The target was a DNA-deoxyinosine glycosylase from Gammaproteobacteria, with this sequence: MLLTGLAPIAGQGARILILGSMPGAASLAQQSYYAHPANAFWSLLGEVLDCEFPSGMPARARLLIRRRIALWDVVHRCRRSGSLDSAIERASVEPNDLPRLLQQYPSIGQVFFNGAAAEALYRRIPRVHVDAARPGLCYQRLPSSSPANASWTRARKLAAWRAIGIALDSA

The starting binder was an 85-residue minibinder: DEEEEEEEKLSEELEEILEDYKEFFREVMKELEEDQKEELKKRPPGPPGDDDEDFREMIRELRDDFKADFEYVQELFRKNREELQ

The two are predicted to dock like this:
Amino acid sequence: MLLTGLAPIAGQGARILILGSMPGAASLAQQSYYAHPANAFWSLLGEVLDCEFPSGMPARARLLIRRRIALWDVVHRCRRSGSLDSAIERASVEPNDLPRLLQQYPSIGQVFFNGAAAEALYRRIPRVHVDAARPGLCYQRLPSSSPANASWTRARKLAAWRAIGIALDSA
Amino acid sequence: DEEEEEEEKLSEELEEILEDYKEFFREVMKELEEDQKEELKKRPPGPPGDDDEDFREMIRELRDDFKADFEYVQELFRKNREELQ
């Protein structure tokens, strides 16, 4: 099985983009966003949208697109195929082509960072700063959905994540 | 036996994924630390500020996420081997 960075999820009319920092091991192994069972991403987003996300990634992607939500990570990951490959090391920190994504989906008006690392990586990688291409974007950091985020209760995370619903309603 | 061979191939693929992910994570962290050193050289000498705290928060968050993901995949692999026995 080839392990590659996850493709973006986006459809015409997307209103928001949710960005993670980089794909996790469970997500890469299963080729599914936020695959760790203790990650709150799908349950928080489902509660915000008043819907229940299905367990399969293709059905999840269709629902995201129907709800006008795009999803990606700041940094991509390239697979090393069973042998040493120095090319993987060179690609390991390259950002995803976020300027191209945002040009392809000009209806996206707001970017949400899932955690502090996503926001910090976005600011540190000059090519992902898209001011020339999209000067009117709004940005907001959300508390990370990661199971490692023990400092936020689920109630606090949910309250912050409702900003997604507000952004979607502000059409 | 076909089922056992498929499960063994999947287990080997998961081990490769973990090895590749560990190496990937090491290189990302190394590059981020090197980038921070270069940024610090550009500013006047002085005590650490909010930018240093933001960098440390980013690094901590990445490390915590890596540990949680890596441990989960390792445990999933261990459970699958135990169920085959």

Two binder helices lay across the site. The first met the target around Leu3, Met22, Arg77 and Val93. The second ran from target Ala116 and Leu121, past Ser146, to Ala26, His36 and Pro37. Every structure and ranking here was a prediction, with no measured affinity behind it.

## Design 1: K30E

We begin with K30E, which ranked about level with the parent sequence, at this point the starting binder. Neither lysine nor glutamate held a steady contact with the target from this spot on the first helix, so the charge reversal probably had little to act on.

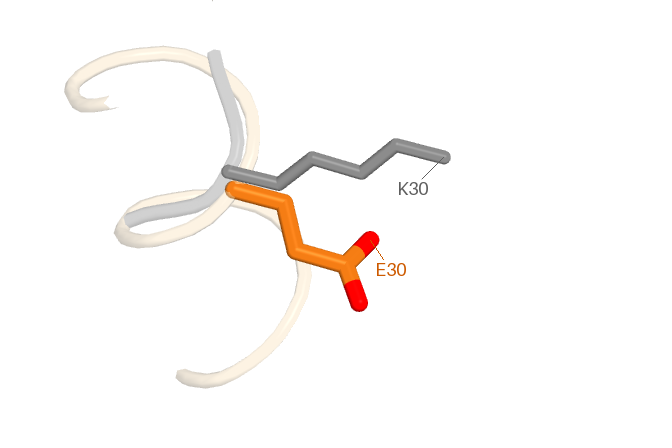
K30E, with the old side chain in gray and the new in orange; target residues, blue in the close-ups, are too distant to appear here. These views use one predicted model apiece and draw its polar contacts as dashes; a bond that most other predictions lack is treated as absent in the text.

## Design 2: E31D

E31D also left the ranking essentially unchanged. Binder Glu31 had rested against target Val93, while aspartate, one carbon shorter, only grazed target Ala91 and Ser92. The lost packing apparently counted for little in this parent sequence.

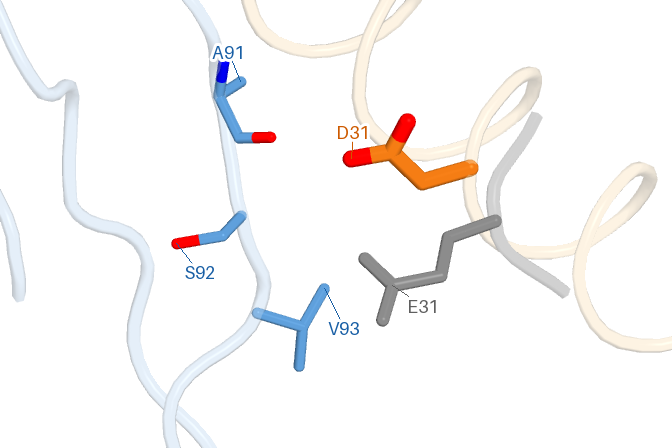
E31D beside target Ala91, Ser92 and Val93.

## Design 3: D20E

Lengthening an acid with D20E made no real difference to the rank. Binder Asp20 had just brushed target Arg77 and Arg79. Glutamate reached target Met1 and made a backbone hydrogen bond with Arg77, but these additions brought no clear benefit.

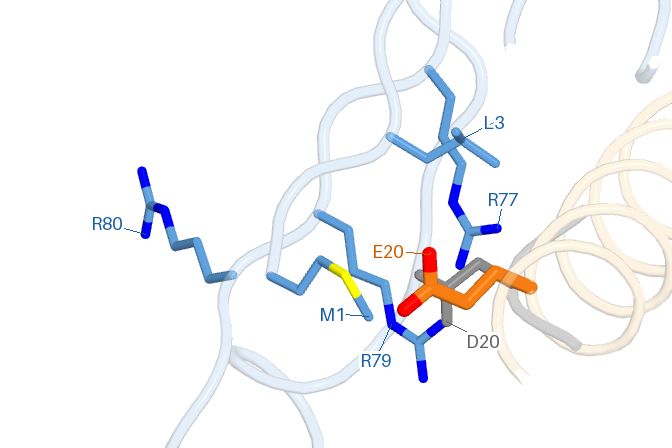
D20E with target Met1, Leu3, Arg77, Arg79 and Arg80.

## Design 4: Y72M

On the second helix, Y72M ranked worse. Binder Tyr72 had lain against target Ala26, His36 and Pro37, and with methionine the complex could not be placed reliably. Flat aromatic rings pack well on proline and histidine, and a thin, flexible chain was probably a poor substitute.

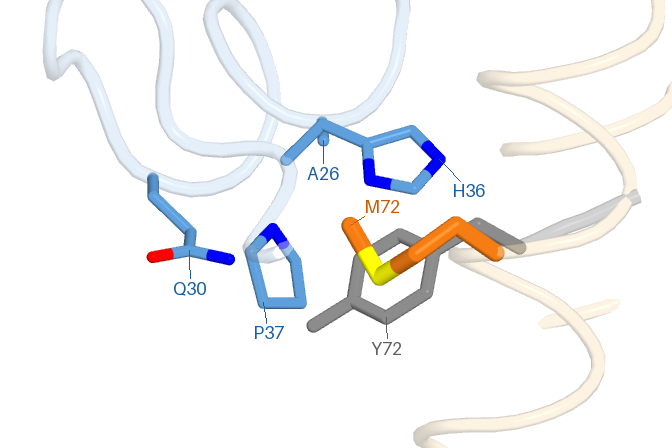
Y72M near target Ala26, His36 and Pro37.

## Design 5: D20Q/E61L

The pair D20Q/E61L ranked far worse, and its binding pose was uncertain. Binder Asp20 had hardly engaged the target, but binder Glu61 had packed along target Gly115, Ala116 and Ala117, hydrogen-bonding to the backbone of both alanines. Backbone amides at the start of a helix welcome a carboxylate, and leucine cannot accept their hydrogen bonds. That made E61L the likelier cause, although it was never tested alone.

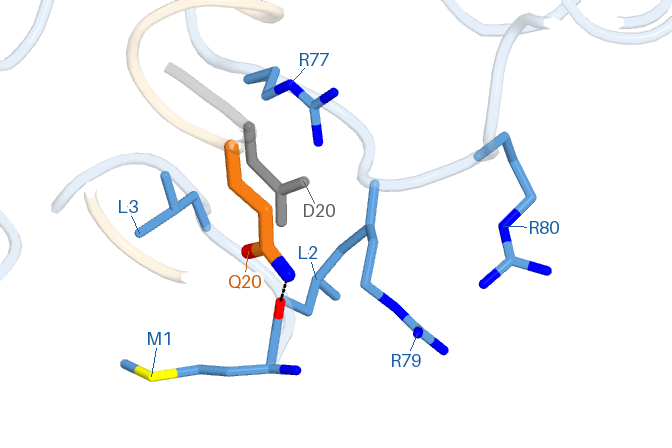
D20Q among target Met1, Leu3, Arg77 and Arg79.

## Design 6: D20W

D20W ranked worse than the parent sequence. Where aspartate had made only glancing contact, tryptophan spread over target Leu3, Arg77, Arg79, Glu89 and Ala91, with a backbone hydrogen bond to Arg77. Meanwhile binder Glu31 came away from target Val93. The bulky ring may have shifted the helix, but the contacts alone did not explain the decline.

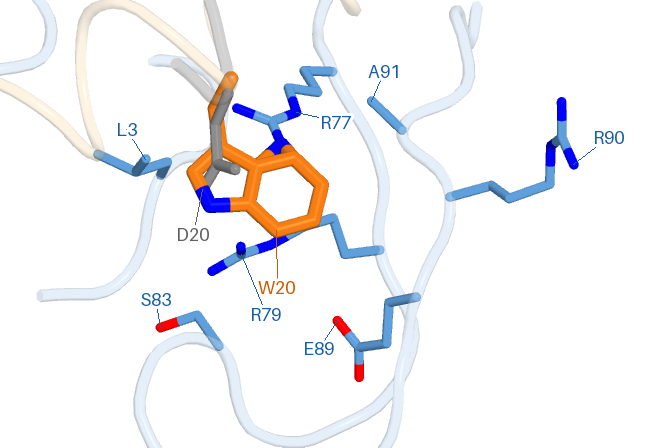
D20W with target Leu3, Arg77, Arg79, Glu89 and Ala91.

## Design 7: Y21F

Removing a hydroxyl with Y21F gave much the same rank as before. Binder Tyr21 had packed against target Gly24, Ala25 and Leu28; phenylalanine kept Ala25 and leaned toward target Arg77. The hydroxyl seemed dispensable.

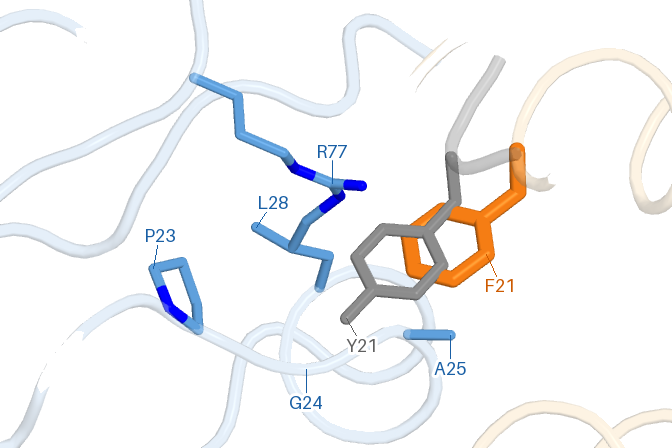
Y21F near target Gly24, Ala25, Leu28 and Arg77.

## Design 8: F24N/D69E

F24N/D69E came out far worse, with no dependable model of the complex. Binder Phe24 had filled the space by target Met22, Arg77 and Ser92, and binder Asp69 had sat against target Gly24 and Ala25. Short, polar asparagine could have left a gap, while the longer acid could have altered the other contact. This design could not separate the two.

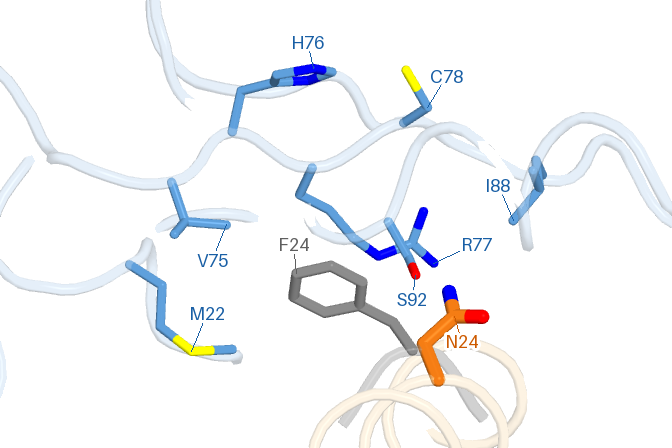
F24N, laid onto the parent sequence's pose, with target Met22, Arg77, Cys78 and Ser92.

## Design 9: E13R/E27L

E13R/E27L ranked better and became the parent sequence. Binder position 13 stayed peripheral, trading a faint touch on target Met1 for one on Ala29. At binder position 27, glutamate had scarcely reached target Val93, whereas leucine settled onto target Cys78 and Ala91. Binder Asp20, Tyr21 and Phe24 also picked up target Leu3, though Tyr21 left target Leu28.

Leucine suited those small nonpolar side chains and was a plausible source of the gain, but neither mutation was isolated.

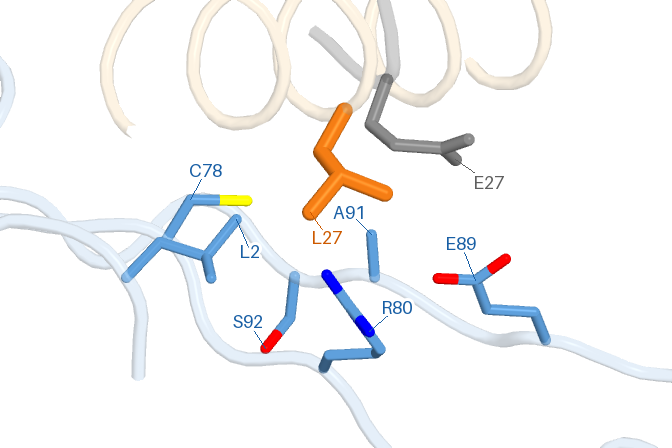
E27L with target Cys78, Arg80, Glu89 and Ala91.

## Design 10: L32W/Y72D

With L32W/Y72D the ranking became far worse, and no convincing pose emerged. Binder Leu32 had met target Leu121, where tryptophan may have been too large. Aspartate at binder position 72 put a small charged group in place of the ring covering target Ala26, His36 and Pro37. Either mutation could have done the damage.

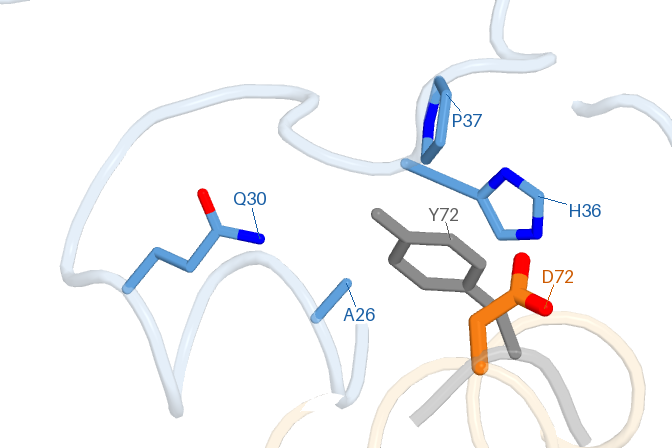
Y72D near target Ala26, His36 and Pro37.

## Design 11: D69E

D69E, now on its own, ranked better and was carried into the parent sequence. Glutamate kept aspartate's packing on target Gly24 and Ala25, reached His36, and hydrogen-bonded to the backbone of Ala25 and Ala26. Binder Ala68 also gained a backbone hydrogen bond with target His36.

The extra carbon apparently let the carboxylate reach the amides at the start of a target helix. In hindsight, this pointed to F24N as the problem in design 8, though the parent sequence had changed since.

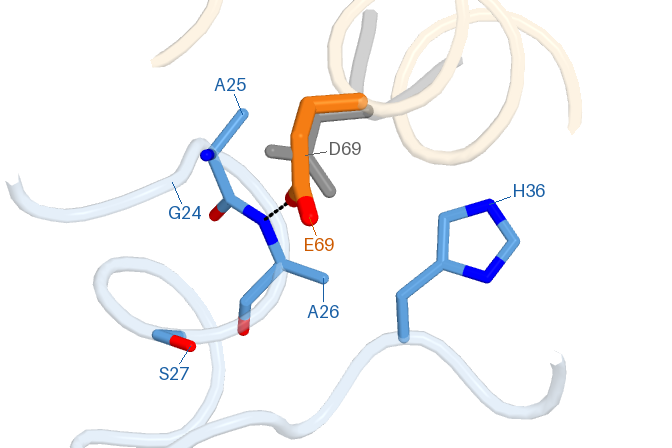
D69E with target Gly24, Ala25, Ala26 and His36.

## Design 12: F24H/E69K

Next came F24H/E69K, which ranked far worse and left the pose unresolved. Binder Phe24 had by now been packing against target Leu3, Met22, Val75, Arg77 and Cys78, and histidine offered a smaller, more polar ring. Lysine could not accept the hydrogen bonds that binder Glu69 had made with the target backbone. Both losses were plausible, and their shares remained unknown.

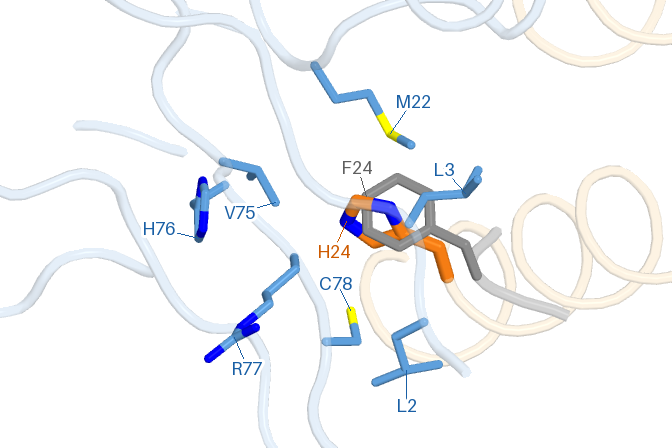
F24H among target Leu3, Met22, Val75, Arg77 and Cys78.

## Design 13: F24R

At the same position, F24R ranked better, giving a new parent sequence. Arginine gave up phenylalanine's contacts with target Val75 and Arg77, but kept Leu3, Met22 and Cys78 and added a hydrogen bond to the backbone of target Pro23. Nearby, binder Arg26 formed a salt bridge with target Glu89, and binder Lys30 bonded to that residue's backbone.

Arginine's long stem could presumably pack while its tip found a polar partner, a reach that asparagine and histidine lacked.

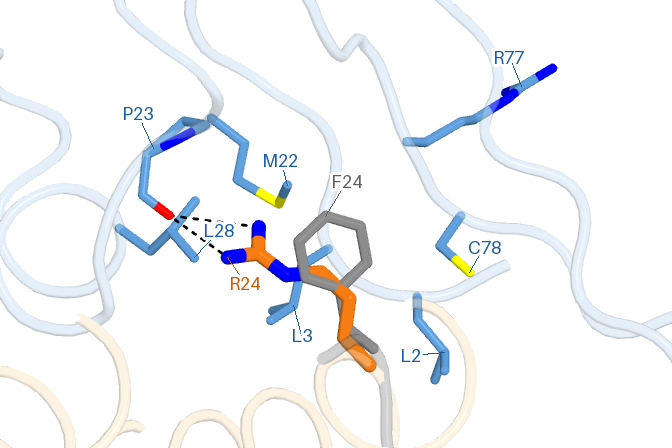
F24R with target Leu3, Met22, Pro23 and Cys78.

## Design 14: L32F

L32F ranked far worse. The parent sequence had binder Leu32 against target Leu121, and with phenylalanine the binder had no well-defined placement. Together with the earlier tryptophan design, this suggested too little room for an aromatic ring, even though the position stayed hydrophobic.

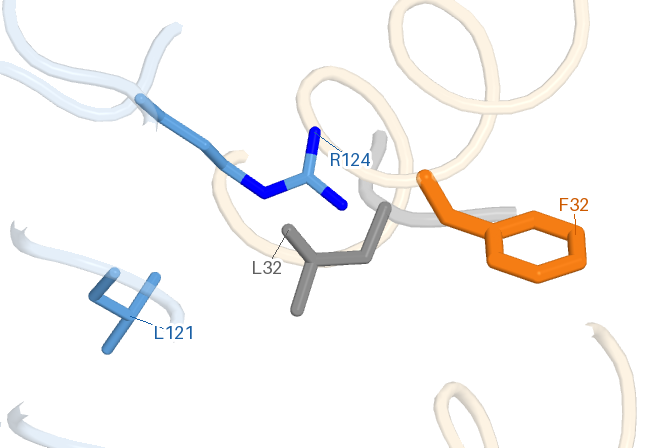
L32F, laid onto the parent sequence's pose, beside target Leu121 and Arg124.

## Design 15: E31F/A68I

E31F/A68I produced a far worse ranking and an unreliable pose. Binder Glu31 had been packing on target Val93 and hydrogen-bonding to its backbone, a bond the phenylalanine side chain could not make. Binder Ala68 had lightly touched target His36, Pro147 and Ala148, where isoleucine might have been crowded. Since aspartate had earlier been tolerated at position 31, added bulk at either site was a reasonable suspect.

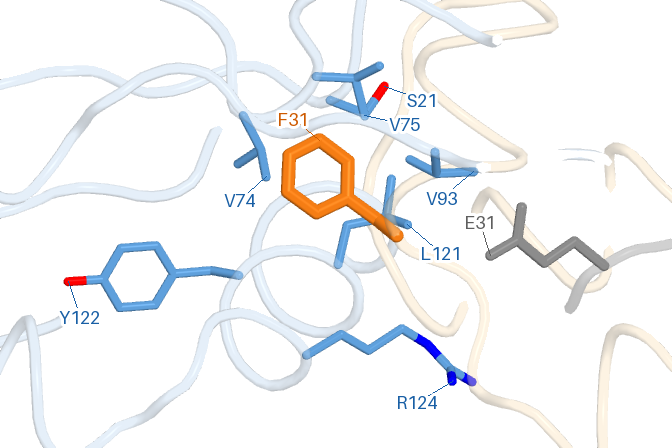
E31F, laid onto the parent sequence's pose, near target Val93, Leu121 and Tyr122.

## What the predictions favored

The best sequence was design 13, which carried E13R/F24R/E27L/D69E and ranked far better than the start, with a confidently modelled interface: DEEEEEEEKLSERLEEILEDYKERFRLVMKELEEDQKEELKKRPPGPPGDDDEDFREMIRELRDDFKAEFEYVQELFRKNREELQ

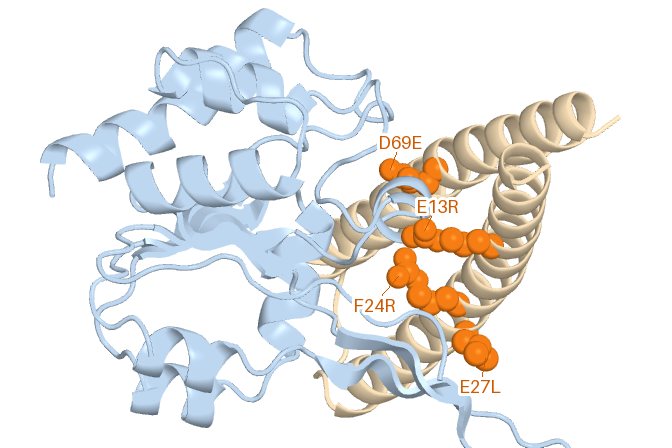
The final complex, with the target in pale blue, the binder in pale orange and the mutated side chains as orange spheres.

On the binder's second helix, the predictions favored glutamates at positions 61 and 69, facing the target backbone at Ala116–Ala117 and Ala25–Ala26, and tyrosine at 72 over target His36 and Pro37. Binder Glu57, Met58 and Asp65, never varied, met target Arg141, Leu121 and Ser146, respectively.

On the first helix, they favored a long side chain at 24 that could both pack and donate a hydrogen bond, as arginine did. Leucine suited position 32, against target Leu121, and probably position 27, against target Cys78 and Ala91. Conservative mutations at binder positions 20, 21 and 31 were tolerated when tried.

The clearest things to avoid were aromatic bulk at binder position 32, tryptophan at 20 and loss of the ring at 72. On the weaker evidence of paired mutations, the predictions also disfavored short polar residues at 24, enlarging both 31 and 68, and giving up the carboxylate at 61 or 69.